# Nanobody designs against an Aquimarina lipoyl-binding domain-containing protein

Target sequence: METQEEKIMKELIKMPSAMEEPMRIGDICHLRNSKVKKGDIIIIIESENYYMEIEAPINGLIQYNVEKNQLVMTGDLLCTIDKEQDIRI

Starting nanobody, numbered sequentially along the chain: QVQLQESGGGLVQAGGSLRLSCAASGGLSSNANYGWFRQAPGKEREFVAASSAADGTLYYADSVRGRFTISRDNAKNTVYLEMNSLKPEDTAVYYCAANEDPDSPTILTGNYDFWGQGTQVTVSS

Folding the sequences together gives this model.
């Protein structure tokens, strides 16, 4: 069942609070299952009047749960980042 | 107590660049939310950009897309607004604002606890 090798630190990145909902995914900024660094812009989310840039909170492999043009609301899961080890960059 | 001091404004030609700084003093924490707002003569103050401390989200008015970048240096308690490809319609007094409480709900609406006195940006054609 659960082991050390299977216990991966996984960061869930959820849609932040927004003044206008639903909002639209404008860009998926990296290739799926690619490596990102803390601070990289990973998703752009848009409305008519403003947009949000979501930063990666940690280094790791990103896996997106949304697609470009998808409508999202506060709290929707956007992506996960799996921190398996120090990523050599 | 808490004071915000903007700097870096001035006169610039259209297409030019400016970098605004906002130095925070008086005990503002590294968990503060910061925002930039601007007000042109005869117009209401409008949102430009913000940085959320809680989740690292950066917010931008669509009118500045691809031209302005907000950043912060928590070690210096300073927030920046890098403005590129400036247009005459960017002419305004630019204000820095901060919420000390990261749970404040109103990063976009201008309901901040602390405000600077503003710095003038004038973009000539």

All structures and binding effects described here come from computational prediction, not from experiments.

## Design 1: G56A, T57G, L58A

What follows from placing small residues along the binder's CDR2 loop?

Prediction: This design is predicted to bind worse than the start. G57 gives up threonine's packing on target P16 and M52. A58 keeps the backbone hydrogen bond to target E53 but stops packing on E55, which A56 only grazes. Lost packing is a plausible cause.

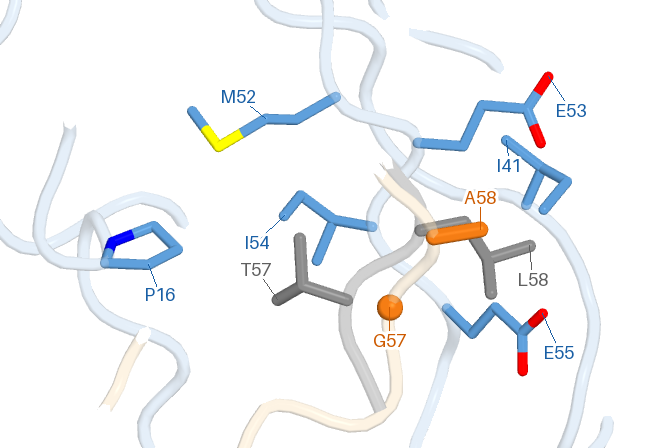
L58A and T57G near target P16, M52, E53 and E55, with old side chains gray, new ones orange and target residues blue. Dashes in these pictures mark polar contacts in a single prediction; the discussion ignores those that don't recur across predictions.

## Design 2: T106G

Does this CDR3 threonine need its side chain?

Prediction: The swap is expected to leave affinity about the same. Neither residue makes steady contact with the target.

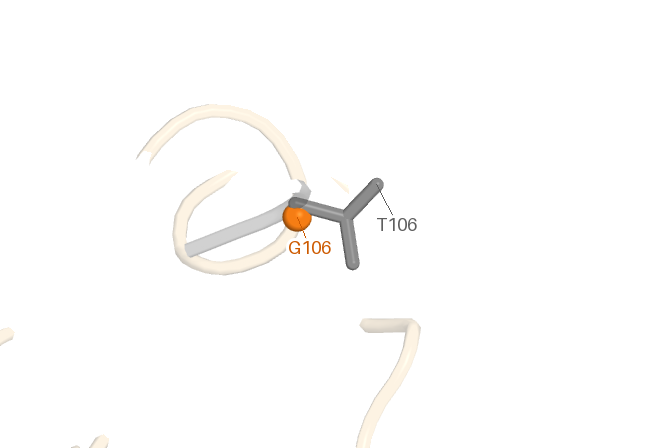
T106G, with no target residue close enough to draw.

## Design 3: L58H, Y59K, L108F

How do these CDR2 and CDR3 swaps fare together?

Prediction: Binding is predicted to be about unchanged. H58 adds a hydrogen bond to target E55, and F108 covers target M19 and Y50 as leucine does. However, K59 loses tyrosine's hydrogen bond to target S17, and binder T57 loses its packing. Gains and losses may cancel.

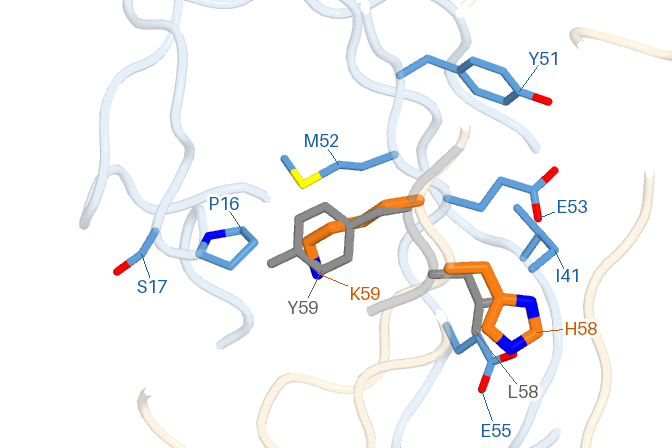
L58H and Y59K near target S17, M52, E53 and E55.

## Design 4: L58G

What happens when binder position 58 has no side chain?

Prediction: The swap is predicted to destabilize the complex. The backbone bond to target E53 survives, but packing on E55 disappears. Leucine's contact with that glutamate, or its greater backbone rigidity, probably matters.

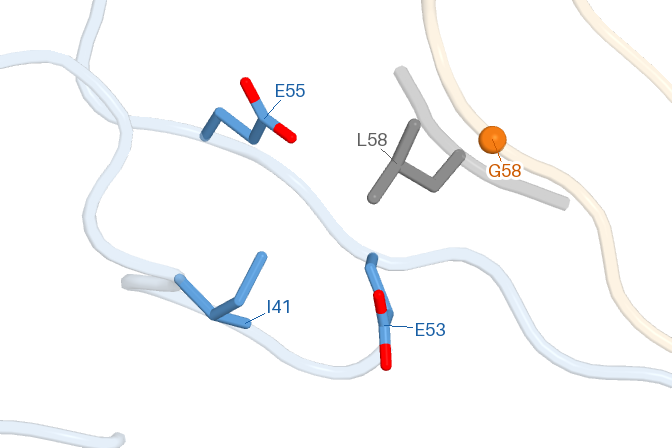
L58G near target I41, E53 and E55.

## Design 5: N31T, P102G, P105N

What comes of changing CDR1 and replacing the CDR3 prolines?

Prediction: These swaps are expected to enhance affinity, and this design becomes the running best. None of the old residues contacts the target steadily, and of the new ones only N105 brushes it, at S17 and M19.

Elsewhere, binder D55 now packs on target P16, T57 packs on target I54, and G56 forms a backbone hydrogen bond with target E55. Removing prolines may let the binder settle differently, but no swap can be credited individually.

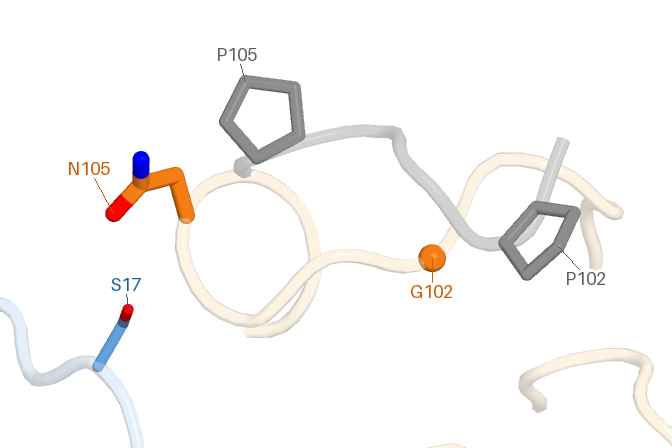
P105N and P102G, with target S17.

## Design 6: D55I, G56H, T57H

Can CDR2 accommodate bulkier residues here?

Prediction: The design is predicted to bind worse than the running best. I55 loses aspartate's contact with target P16, and H57 trades target M52 for P16. H56 adds packing on target E55 and P57, apparently too little to compensate.

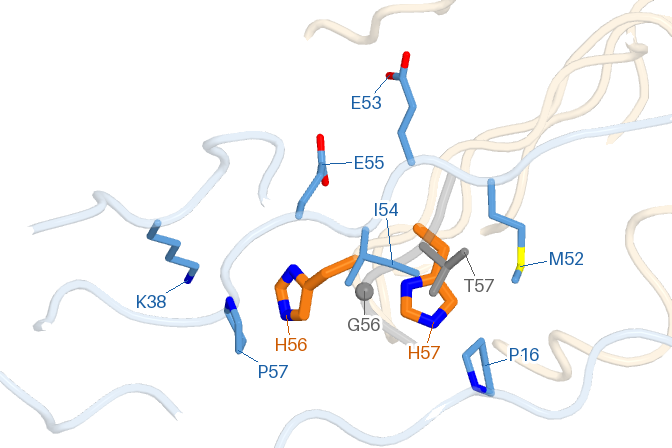
T57H and G56H near target P16, M52, E55 and P57.

## Design 7: L58V, S104N, L108T

What is the effect of shortening these leucines while enlarging a serine?

Prediction: The combination is expected to reduce affinity sharply. V58 packs on target E53 instead of E55, and N104 loses serine's hydrogen bond to the target S17 backbone. The smaller, polar T108 leaves target Y50 and scarcely reaches M19. Binder T109 also loses M19, although I107 moves onto M19 and Y50. The losses probably add up.

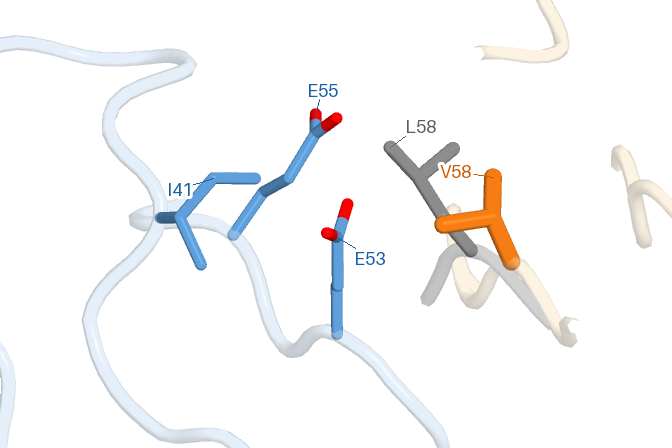
L58V near target I41, E53 and E55.

## Design 8: I107V

Does trimming this CDR3 isoleucine matter?

Prediction: Complex stability is predicted to stay much the same. Neither side chain holds a steady target contact, so there seems little to lose.

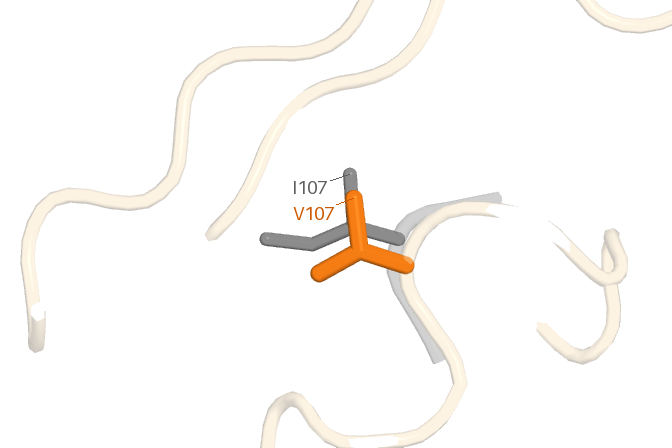
I107V, with no target residue near enough to show.

## Design 9: D55N, L58W, S104I

How does a tryptophan in CDR2 fare alongside these other swaps?

Prediction: The design is predicted to bind about as well as the running best. W58 packs on target E53 and E55 and hydrogen-bonds to E55. N55 only skims target P16, while I104 replaces a hydrogen bond to target S17 with packing. These changes may offset one another.

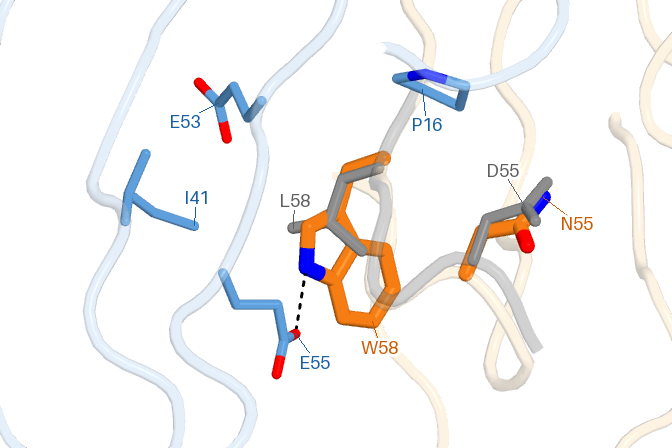
L58W and D55N near target P16, E53 and E55.

## Design 10: T109I

Does a more hydrophobic residue suit this CDR3 position?

Prediction: The swap is predicted to destabilize the complex. Threonine packs on target M19, whereas isoleucine finds no steady contact. Binder G56 also loses its bond to target E55, and Y59 its packing on target Y50. Threonine's size or hydroxyl may help position the loop.

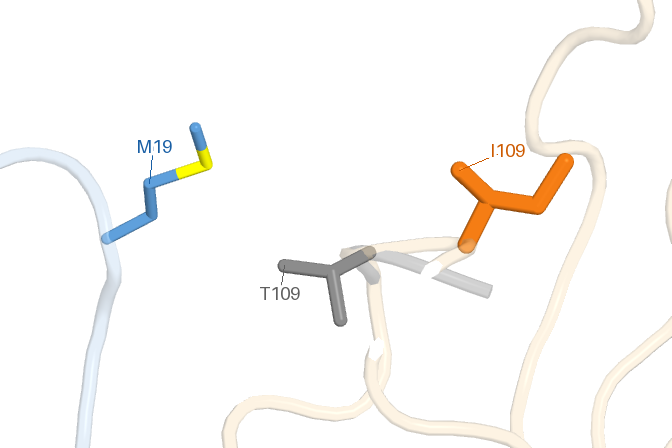
T109I near target M19.

## Design 11: L58I, S104N, N105Q

What do these chemically conservative swaps do?

Prediction: They are expected to reduce affinity. I58 keeps leucine's contacts, and Q105, like asparagine, only grazes the target. N104 loses the hydrogen bond to target S17, while binder D55 and T57 slip off target P16 and I54 respectively. Any of these losses could contribute.

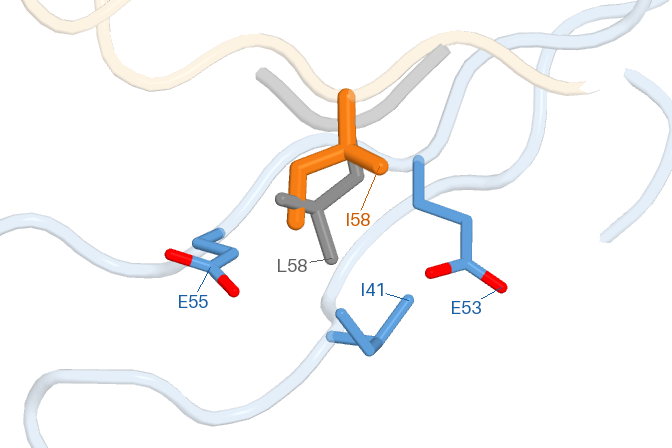
L58I near target I41, E53 and E55.

## Design 12: N99D, S104G, T109S

How does CDR3 respond to an added acid and smaller side chains?

Prediction: This design is predicted to bind worse. G104 has no hydroxyl to bond with target S17, although binder Y59 picks up such a bond. S109 lacks threonine's methyl group and only brushes target M19, a possible cause. Position 99 makes no steady contact either way.

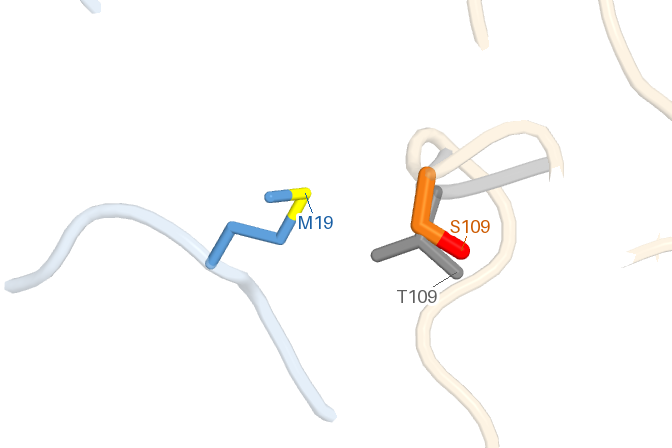
T109S near target M19.

## Design 13: T57L, L58H, Y59Q

What results from rebuilding this stretch of CDR2?

Prediction: The swaps are predicted to destabilize the complex. L57 trades target I54 for P16, H58 loses packing on target E55, and both Q59 and binder L108 let go of target Y50. New contacts from binder F47 and N105 apparently do not make up the difference.

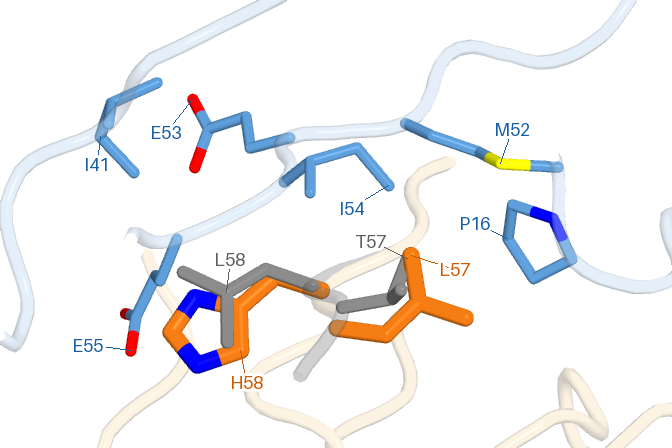
T57L and L58H near target P16, M52, I54 and E55.

## Design 14: L58R

How does a positive charge fare beside the target's glutamates?

Prediction: Arginine is expected to reduce affinity. It forms salt bridges with target E53 and E55 in place of leucine's packing, but binder D55, G56 and T57 lose their contacts with target P16, E55 and I54 respectively. Exposed salt bridges often yield little, and these seem to cost the loop its fit.

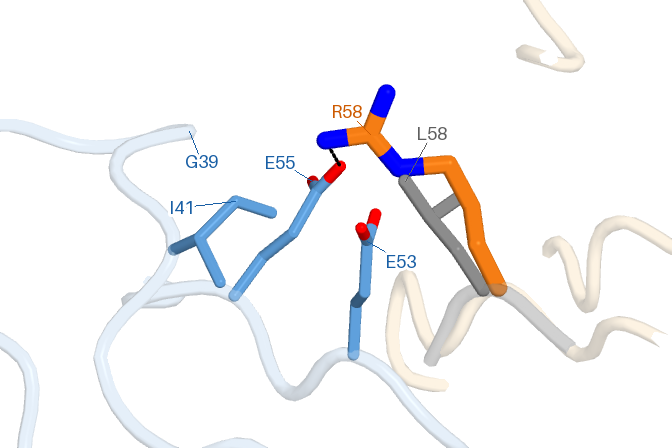
L58R near target E53 and E55.

## Design 15: G56S

What does a small side chain do at this CDR2 glycine?

Prediction: The design is predicted to bind better and becomes the running best, carrying G56S forward. Serine keeps the backbone hydrogen bond to target E55 and adds packing on that residue. Being less flexible than glycine, it may also steady the loop.

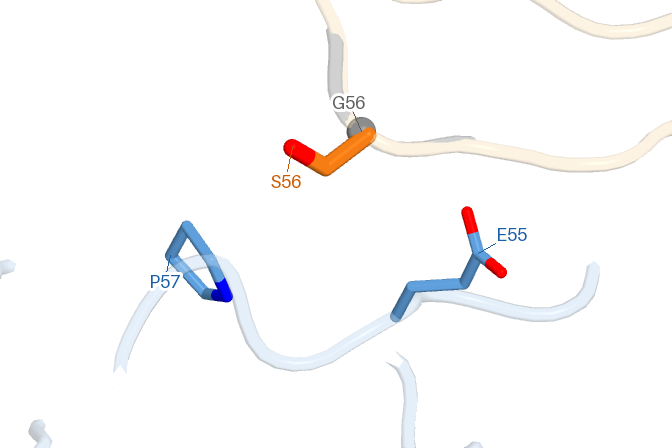
G56S near target E55 and P57.

## Design 16: T57V

Does this CDR2 threonine need its hydroxyl?

Prediction: Affinity is expected to stay about level. The similarly shaped valine keeps target M52 and I54 and gains P16, which binder D55 loses. Shape seems to matter more than the hydroxyl.

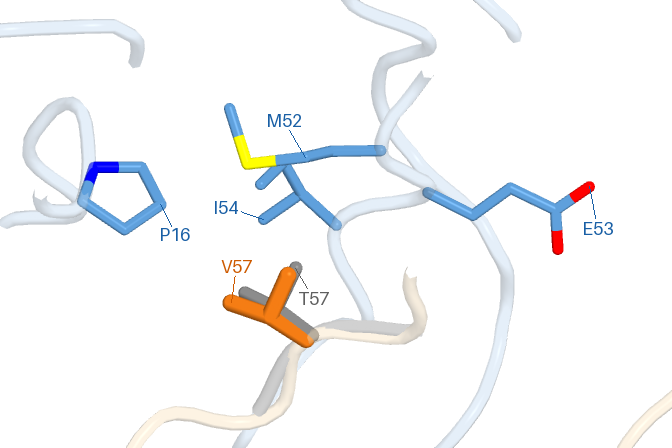
T57V near target P16, M52 and I54.

## Design 17: T57R, L58F, Y59E

What happens with charges flanking an aromatic ring in CDR2?

Prediction: The design is predicted to bind worse. R57 reaches target P16 and S17 but leaves I54, and F58 adds packing on target I41 and E53. E59 retains only glancing contacts where tyrosine packs on target Y50 and M52, and binder T109 loses target M19. A carboxylate plausibly suits this hydrophobic patch poorly.

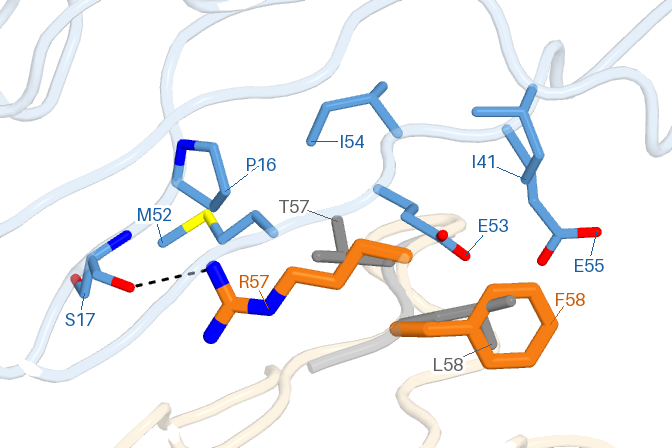
T57R and L58F near target P16, S17, I41 and E53.

## Design 18: S56D, S104G, N105D

How do added aspartates and a glycine affect the interface?

Prediction: No clear change in complex stability is predicted. D56 keeps serine's contacts and adds target P57, while D105 packs on target M19 where asparagine only grazes it. These gains may balance G104's loss of the hydrogen bond and packing at target S17.

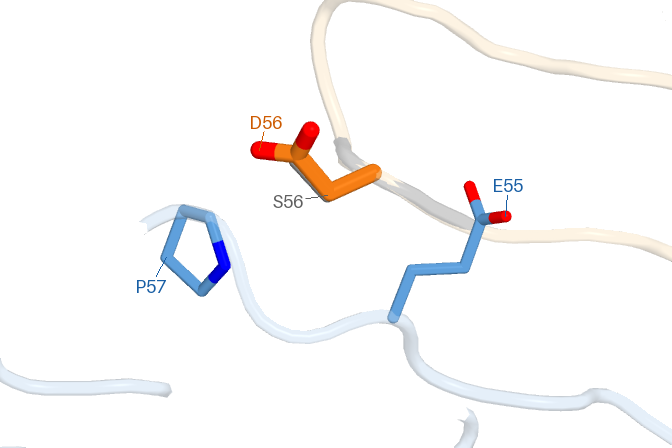
S56D near target E55 and P57.

## Design 19: L58I, Y59H, S104G

What follows when the same glycine accompanies different CDR2 swaps?

Prediction: This combination is expected to reduce affinity. I58 matches leucine's contacts, but the smaller H59 loses target Y50, G104 loses the bond to target S17, and binder T57 leaves target I54. Binder F47 gains Y50, apparently without making up for these losses.

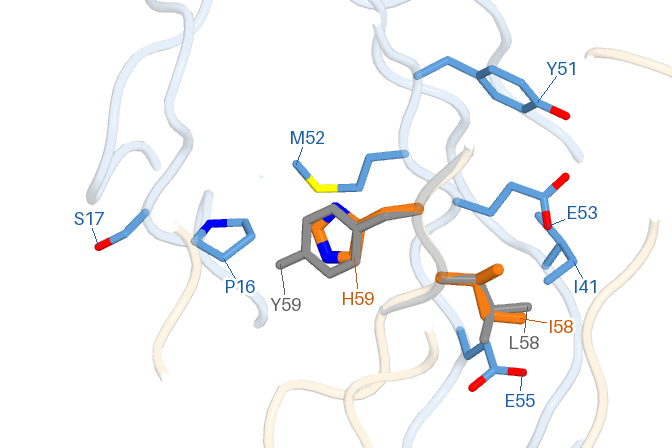
L58I and Y59H near target M52, E53 and E55.

## The overall best design

Design 15 is the best overall. It carries N31T, G56S, P102G and P105N, and is predicted to bind far better than the start.

Final sequence: QVQLQESGGGLVQAGGSLRLSCAASGGLSSTANYGWFRQAPGKEREFVAASSAADSTLYYADSVRGRFTISRDNAKNTVYLEMNSLKPEDTAVYYCAANEDGDSNTILTGNYDFWGQGTQVTVSS

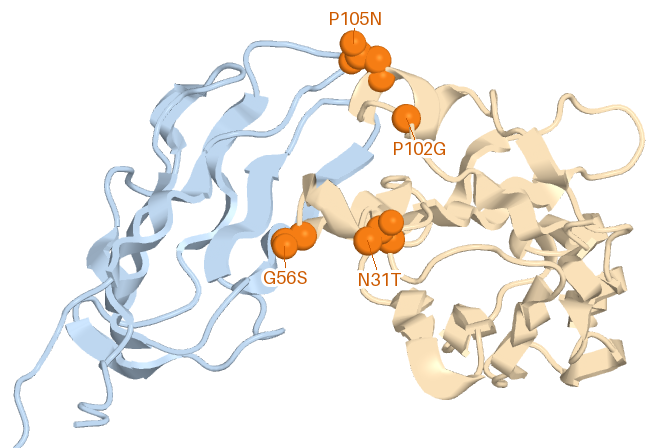
The whole final complex, with the target pale blue, the binder pale orange and side chains that differ from the start as orange spheres.

## What this target wants from a binder

The predictions favor a binder that runs along the target's strand edge, with backbone hydrogen bonds from binder S56, L58, Y60 and D62 to target E55, E53, Y51 and N49 respectively. Binder R65 adds a salt bridge to target E46. Framework positions 60, 62 and 65 are never swapped, so their preferences are untested.

In CDR2, the predictions favor serine over glycine at 56, threonine or valine at 57, leucine at 58, and tyrosine at 59 against target Y50 and M52. Histidine and tryptophan at 58 are tolerated in some combinations.

In CDR3, they favor a large hydrophobic residue at 108 and threonine at 109 against target M19. Serine at 104 bonds to target S17, though other gains may offset its loss. Replacing the prolines at 102 and 105 is favored as a package with N31T, while 106 and 107 tolerate the trimming tried.

The clearest swaps to avoid are glycine or arginine at 58 and isoleucine at 109, each predicted to reduce affinity on its own. Preserving close packing generally fares better than adding charge or bulk.